The starting design was a 91-residue minibinder that sat with its second and third helices against a bacterial two-component transcriptional regulator of the LytTR family. All structures and effects were computed by prediction, and none was measured in a laboratory.

Target sequence: MEPSLKCAIVDDEYLAREYIKDYIHKLSFVELKGDFNSPLKVMDLLKKGEVDLLFLDIEMPDLSGLDFLKTLDQQPYIVITTAYSDYALEGYELNISDYLLKPFSFSRFLKAVNKVSEAVEKDRKLSSHTARRAASNDADSPRESAPPDIYDDYLIVRADRKYYKINYEDLIYIEGQKAYVTFHTENKKITALFSLKELEEQLPSDRFVRIHKSYIISVRKLSSLEGNMVEIADQYLPIGRTYRYKIEELFGL

Starting binder sequence: SFEFEGMDPDDLAQLMAEFANLQEMLAQIEDEDTREKMADAVAEFRTIAAAIWKRKRERGASPEELKQLAKEIIKHVRFLARQLRKIIAAQ

Computed backbone of the complex, before any changes:
């Protein structure tokens, strides 16, 4: 079974906790150990070392949780949730990995979770005798590792505890659906936790074009451009209005 | 459809008006990426709120408990509006 990133939520508002829980439930690699309406109620769980990631609302009436966290022998990685864009509190002596400004999108949430997940994985490798990659002293830095490996002719995607090599020649289009992207290849579909925006930024722009909020297509696999639709691999995908200029530019229209 | 089925008509009308206000505010966000992210966040909250409402009603929550839940949902939508207003003001 894949290792779970074990998390907990502390927020005094019921709906705020449910919001985060819904996002967590979209992630197969994250296990929610509990959600709590006060920092004191999470104390026992944190002392047992069963939490890798704590989502902490700092706008609760009782902030004694910040003082409690300072007393832990092993602090979890902390993602602060807040309503203030100009929150100026320096991180107390806390292991703060990110700040999520409410309301936050799933993509922003996933970015914060991935940052912690990479840090936890690095820590686990350092405590094993085979983890020699991380001679780095940049723990807790904002972004330590790059997104998925992108190469000239292929990309490497991790999904379902496997690494998939996806050759660009085999990739037809990428479909985004909330938390996931699905790589539609000649032979199979591969679903992974990615942002279409990040993929758009990393994929070769001469081979892939974003045509819709939900679609990136392979230019070389495009059969026809017709009205507000593209034909690709015997199906039609819509072109979003704000994306139309990108595909028209490629075709000199 | 039957989103928020069984809610007091006055509370439902107020809730729908507040969601419509959020949609109008989302249209005022100039940066496309920010607008898409905020629109996704608002839509997710609406989905979650509807699911919580359905669950509480199906579990036989009293009329007073349901009335209180409706007020909490409306309060949170208004909180979302305040956050969107900050984003709009900053641009």
């Amino acid at each position: 079974m894949e290792p779970s990133l074990k998390c907990a939520i502390v927020d005094d508002e019921y709906l705020a906790r449910e919001y985060i829980k819904d996002y967590i439930h979209k992630l197969s690699f994250v296990e929610l150990k509990g959600d709590f309406n006060s920092p004191l109620k999470v104390m026992d769980l944190l002392k047992k070392g069963e939490v890798d990631l704590l989502f902490l609302d700092i706008e609760m009436p009782d902030l004694s949780g910040l003082d409690f966290l300072k007393t832990l022998d092993q602090q979890p990685y902390i993602v602060i949730t807040t309503a203030y864009s100009d929150y100026a509190l320096e991180g107390y002596e806390l292991n703060i990995s990110d700040y999520l400004l409410k309301p936050f999108s799933f993509s922003r949430f996933l970015k914060a979770v991935n940052k912690v997940s990479e840090a936890v994985e690095k820590d686990r490798k350092l405590s094993s005798h085979t983890a020699r990659r991380a001679a780095s002293n940049d723990a807790d830095s904002p972004r330590e590792s790059a997104p998925p490996d992108i190469y000239d002719d292929y990309l490497i995607v991790r999904a379902d505890r496997k690494y998939y090599k996806i050759n660009y020649e085999d990739l037809i289009y990428i479909e985004g659906q909330k938390a996931y992207v699905t790589f539609h290849t000649e032979n199979k579909k591969i679903t992974a936790l990615f942002s279409l925006k990040e993929l758009e930024e990393q994929l070769p722009s001469d081979r892939f074009v974003r045509i819709h909020k939900s679609y990136i297509i392979s230019v070389r696999k495009l059969s026809s451009l017709e009205g507000n639709m593209v034909e690709i691999a015997d199906q039609y995908l819509p072109i979003g209005r704000t994306y139309r200029y990108k595909i028209e530019e490629l075709f000199g229209l | 459809s039957f989103e928020f089925e069984g809610m007091d008509p006055d509370d439902l009308a107020q809730l729908m008006a507040e969601f419509a206000n959020l949609q109008e505010m989302l249209a005022q966000i100039e940066d496309e990426d920010t607008r898409e992210k905020m629109a996704d966040a608002v839509a997710e909250f609406r989905t979650i709120a509807a699911a919580i409402w359905k669950r509480k009603r199906e579990r036989g929550a009293s009329p007073e408990e349901l009335k209180q839940l409706a007020k909490e949902i409306i309060k949170h939508v208004r909180f979302l509006a305040r956050q969107l207003r900050k984003i709009i003001a900053a641009q």

On binder helix 2, E44, F45, I48, I52 and R55 lay along the target's helical stretch from Y14 to K26, while M38 reached target loop residue P103. On binder helix 3, H76 met target L15, and F79, L80 and Q83 covered the target loops bearing A83, K102 and P103. Each mutant was compared with the baseline, the best design up to that point.

The edit I73F enlarged a helix 3 isoleucine that only grazed target L15. The mutant complex was predicted to be far looser than the baseline complex. Its pose was too uncertain to assign contacts, but an aromatic ring may have been too bulky for this position.

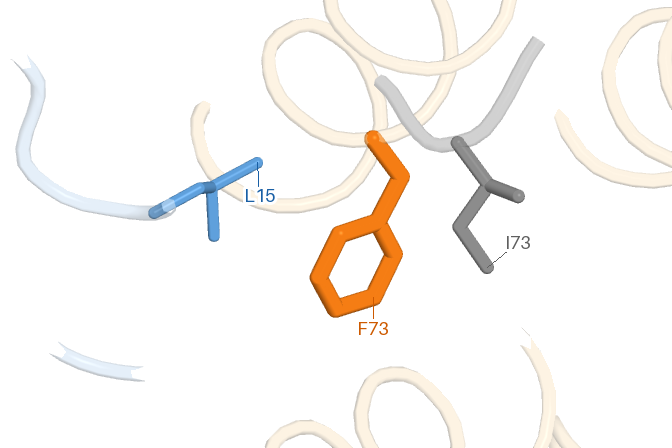
I73F is shown beside target L15, with the old side chain in gray, the new one in orange and the target in blue. Throughout, dashed lines are the polar contacts of just the one model drawn; the description keeps to bonds found in a majority of the models.

I52K replaced a helix 2 isoleucine that rested against target Y14 and E18. For predicted binding, the edit was detrimental. No reliable pose emerged. Although lysine could in principle pair with the target's nearby acids, the loss of a branched nonpolar surface probably mattered more.

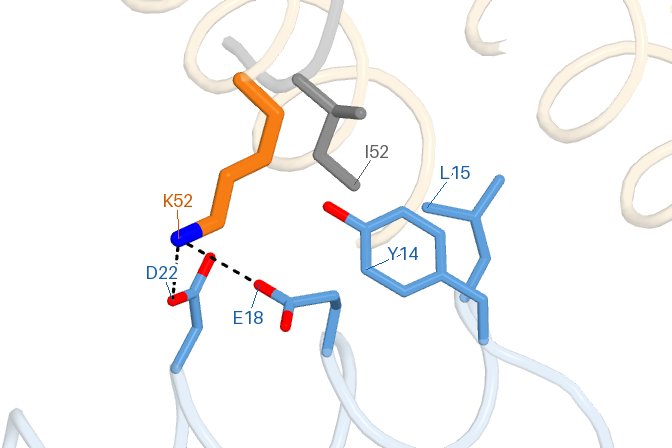
I52K is shown with target Y14, L15, E18 and D22.

I48Y changed the helix 2 residue lying among target E18, Y19 and D22. As modeled, it appeared to impair binding severely. The binder could not be placed with confidence, possibly because tyrosine needed more room than the facing helices allowed.

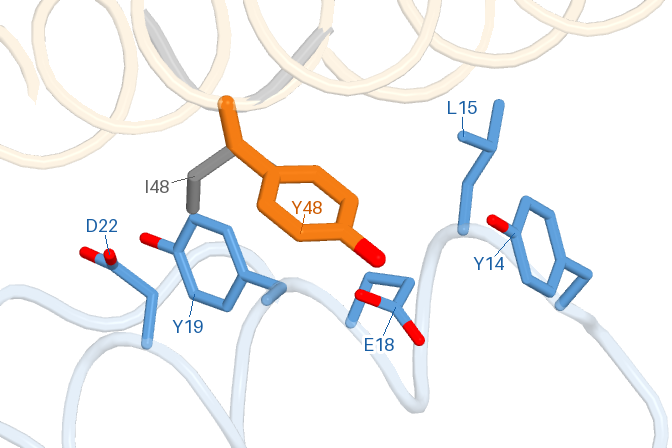
I48Y is shown laid onto the baseline pose, with target Y14, L15, E18, Y19 and D22.

E44Y removed a helix 2 glutamate that touched target Y23 and formed a salt bridge with target K26, while lying near the like charge of target D22. With this edit, the binder was expected to grip far more loosely than the baseline. The new contacts were uncertain. Losing the salt bridge or adding a large ring may have outweighed any relief from repulsion.

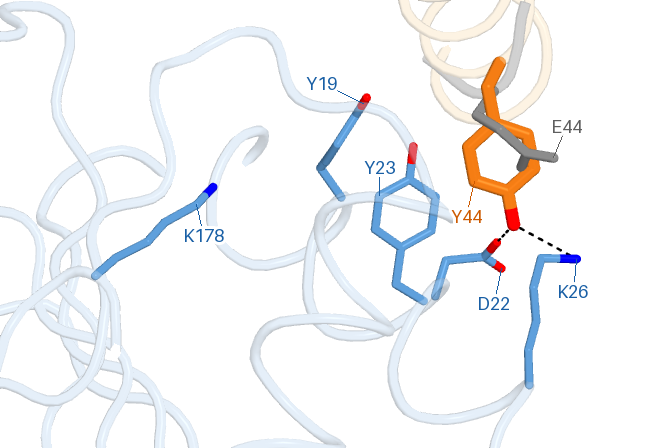
E44Y is shown with target Y19, D22, Y23, K26 and K178.

Q83V shortened a helix 3 glutamine that lay against target A83, K102 and P103. The edit weakened predicted binding and gave no dependable pose. Valine perhaps lacked the reach and polar tip suited to these loops, and it is also less favorable in a helix.

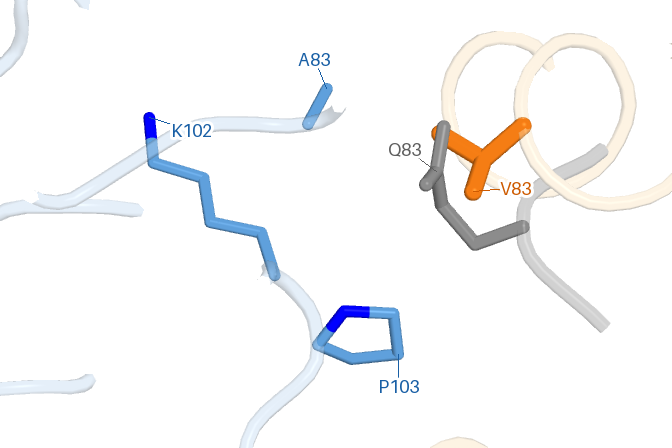
Q83V is shown with target A83, K102 and P103.

L80F placed an aromatic ring on helix 3, where leucine had contacted target P103. The resulting complex was predicted to be far tighter than the baseline complex. F80 kept the proline contact, and the pose shifted. Binder I52 gained target L15, binder K56 reached target Y14, and binder R55 added a salt bridge to target D22, while binder M38 and Q83 stopped packing against target P103. Aromatic rings pack well against proline, so the gain may have come from both that pairing and the reseating of helix 2. L80F was carried forward.

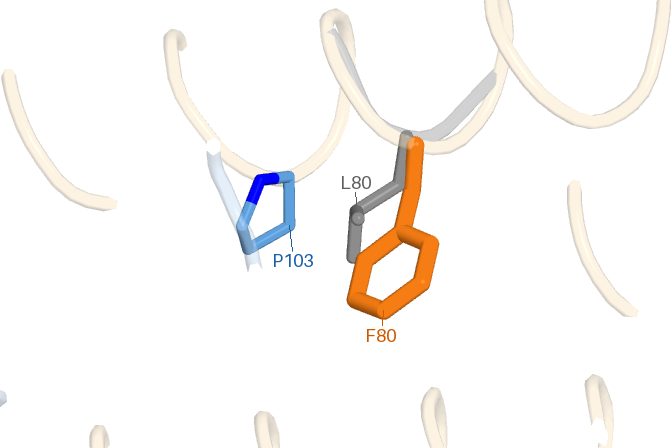
L80F is shown with target P103, with the earlier binder laid onto the mutant's pose.

K56R exchanged basic residues on helix 2, where lysine leaned on target Y14. The edit was neutral for computed binding relative to the L80F baseline. Arginine met the same tyrosine, suggesting that either long side chain could cover the ring.

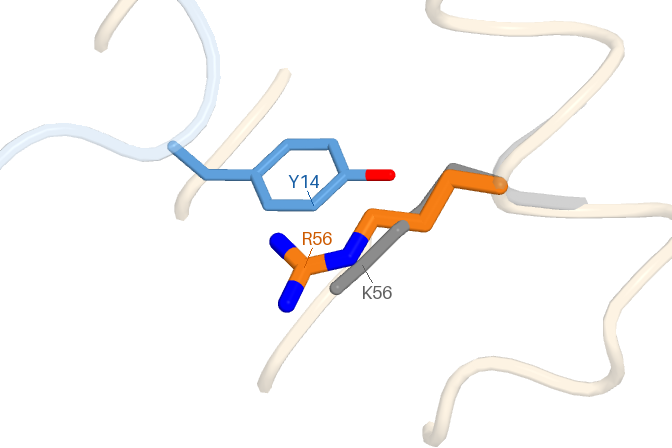
K56R is shown with target Y14.

K75R altered the helix 3 lysine that formed a salt bridge with target E13. In the model, binding appeared essentially unaffected. Arginine preserved the bridge, although binder I48 lost touch with target D22. Positive charge probably mattered more than the group carrying it.

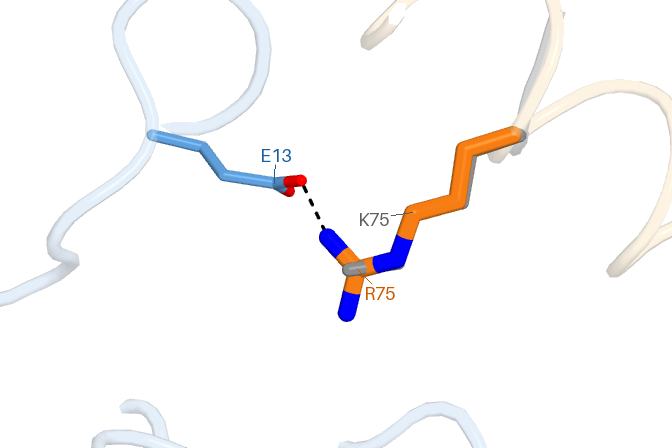
K75R is shown with target E13.

F79W enlarged a helix 3 ring that sat against target A83 and K102. Once it was made, the predicted grip was far looser than that of the baseline. Tryptophan kept those partners, reached target L101 and P103, and hydrogen-bonded to the target A83 backbone, while binder R82 lost its own bond to that backbone. Binder E44 traded packing for a hydrogen bond at target Y23, and binder I48 left target D22. These contacts did not readily explain so large a loss, though the bigger ring may have strained the fit.

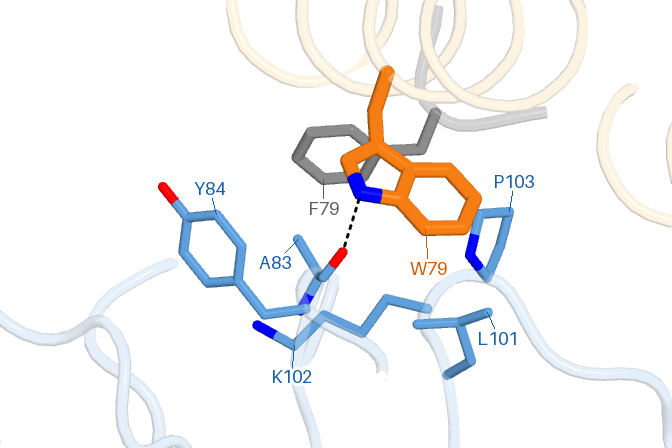
F79W is shown with target A83, Y84, L101, K102 and P103.

A20E added a negative charge on helix 1, at an alanine with no persistent target contact. It left predicted binding about unchanged. Glutamate likewise found no steady partner, presumably because the position lay away from the interface.

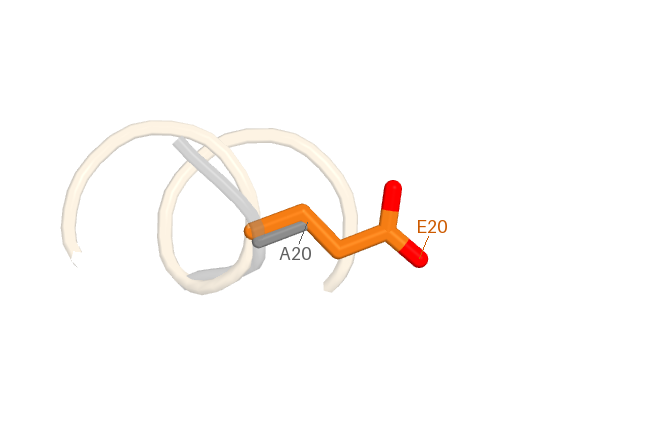
A20E is shown with no target residue close enough to be drawn.

A41L extended a helix 2 alanine that had no persistent target contact. The modeled complex was likely tighter than the baseline complex. Leucine reached target F104 and S105, and binder E44 gained a hydrogen bond to target Y23. Binder I48 lost target D22, binder F79 lost target K102, and binder R82 lost its bond to the target A83 backbone. Filling unused space beside the loop with a nonpolar side chain plausibly outweighed these losses. A41L joined L80F in the baseline.

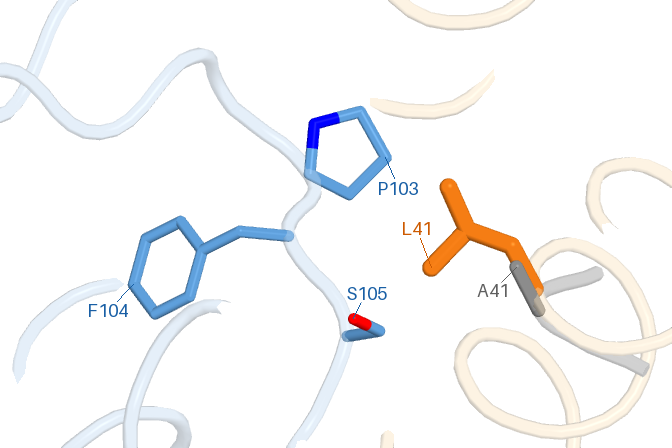
A41L is shown with target P103, F104 and S105.

I48Q put a polar side chain in place of the helix 2 isoleucine, which now rested on target Y19 and Y23. For predicted binding, it was neutral. Glutamine touched both tyrosines, suggesting that this position did not need to be strictly hydrophobic.

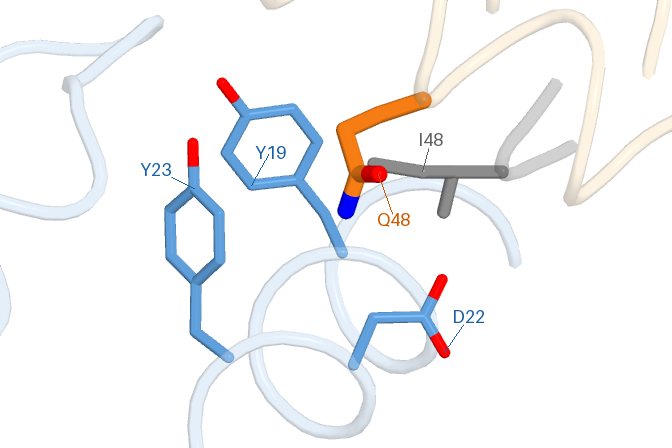
I48Q is shown with target Y19, D22 and Y23.

I48V trimmed the same isoleucine beside target Y19 and Y23. When modeled, it appeared to leave binding much as it was. Valine retained only target Y19. Together with I48Q and I48Y, this suggested that the position tolerated modest side chains but not a large ring, although tyrosine had been tested on an earlier baseline.

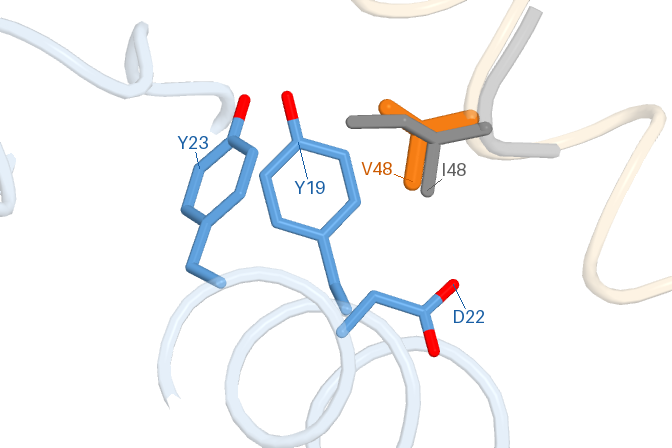
I48V is shown with target Y19, D22 and Y23.

Q83R lengthened the helix 3 glutamine, which now touched target L101 and hydrogen-bonded to the target K102 backbone. With arginine in place, the binder was expected to grip about as tightly as the baseline. R83 still lay against target L101 but bonded to the backbones of target L101 and P103 instead, and binder L41 gained target P103. Unlike valine in the earlier mutant, either long polar residue seemed able to serve this loop.

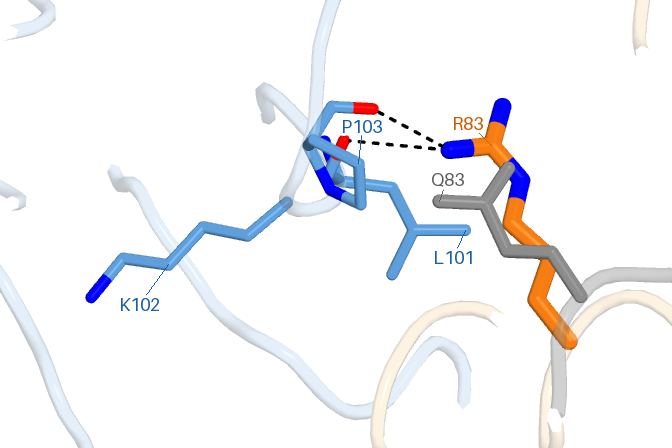
Q83R is shown with target L101, K102 and P103.

K71R replaced a helix 3 lysine that did not consistently touch the target. The edit left computed binding essentially unchanged. Arginine made no lasting contact either, so conserving the charge here probably altered little.

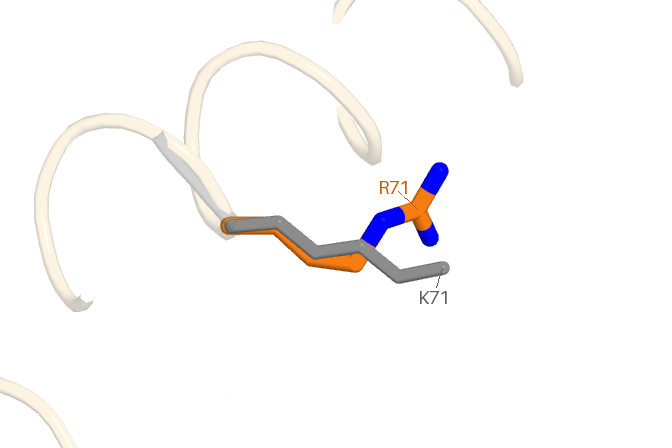
K71R is shown with no target residue near enough to be drawn.

H76L replaced a helix 3 histidine that hydrogen-bonded to target E13 and rested on target L15. The predicted complex was about as tight as the baseline complex. Leucine gave up the hydrogen bond, kept target L15 and added target K102 and P103, so extra packing may have offset the polar loss.

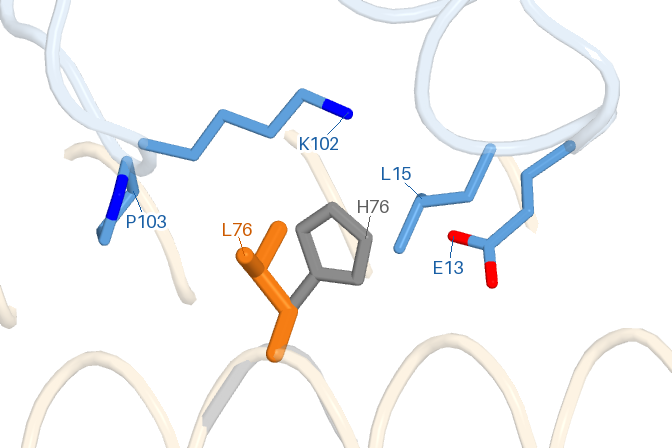
H76L is shown with target E13, L15, K102 and P103.

The best design overall carried only L80F and A41L. Its interface was modeled with confidence, and its predicted binding was far better than that of the starting design.

Final binder sequence: SFEFEGMDPDDLAQLMAEFANLQEMLAQIEDEDTREKMADLVAEFRTIAAAIWKRKRERGASPEELKQLAKEIIKHVRFFARQLRKIIAAQ

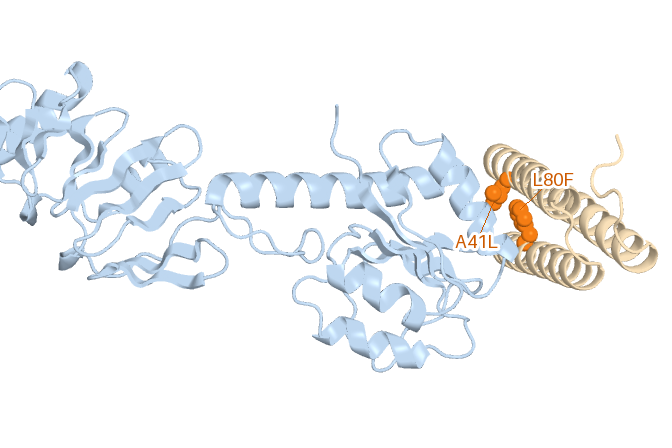
The whole final complex is shown with the target in pale blue, the binder in pale orange and the A41L and L80F side chains as orange spheres.

The predictions favored nonpolar coverage of the target loop from P103 to S105, with phenylalanine at binder position 80 against the proline and leucine at 41 against target F104 and S105. Binder F45, I52, L69 and I73 supplied hydrophobic packing around target Y14, L15 and Y19, though positions 45 and 69 were not varied. Basic residues matched the target's acids, with binder R55 meeting target E18 and D22, and either lysine or arginine at binder position 75 meeting target E13.

Elsewhere on the binder, the predictions favored keeping glutamate at 44, phenylalanine at 79 and a long polar side chain at 83. They accepted isoleucine, valine or glutamine at 48, lysine or arginine at 56, and histidine or leucine at 76, while edits at 20 and 71 offered nothing. They disfavored lysine at 52, valine at 83 and, most strongly, the added aromatic bulk tried at 44, 48, 73 and 79, even where it brought new contacts.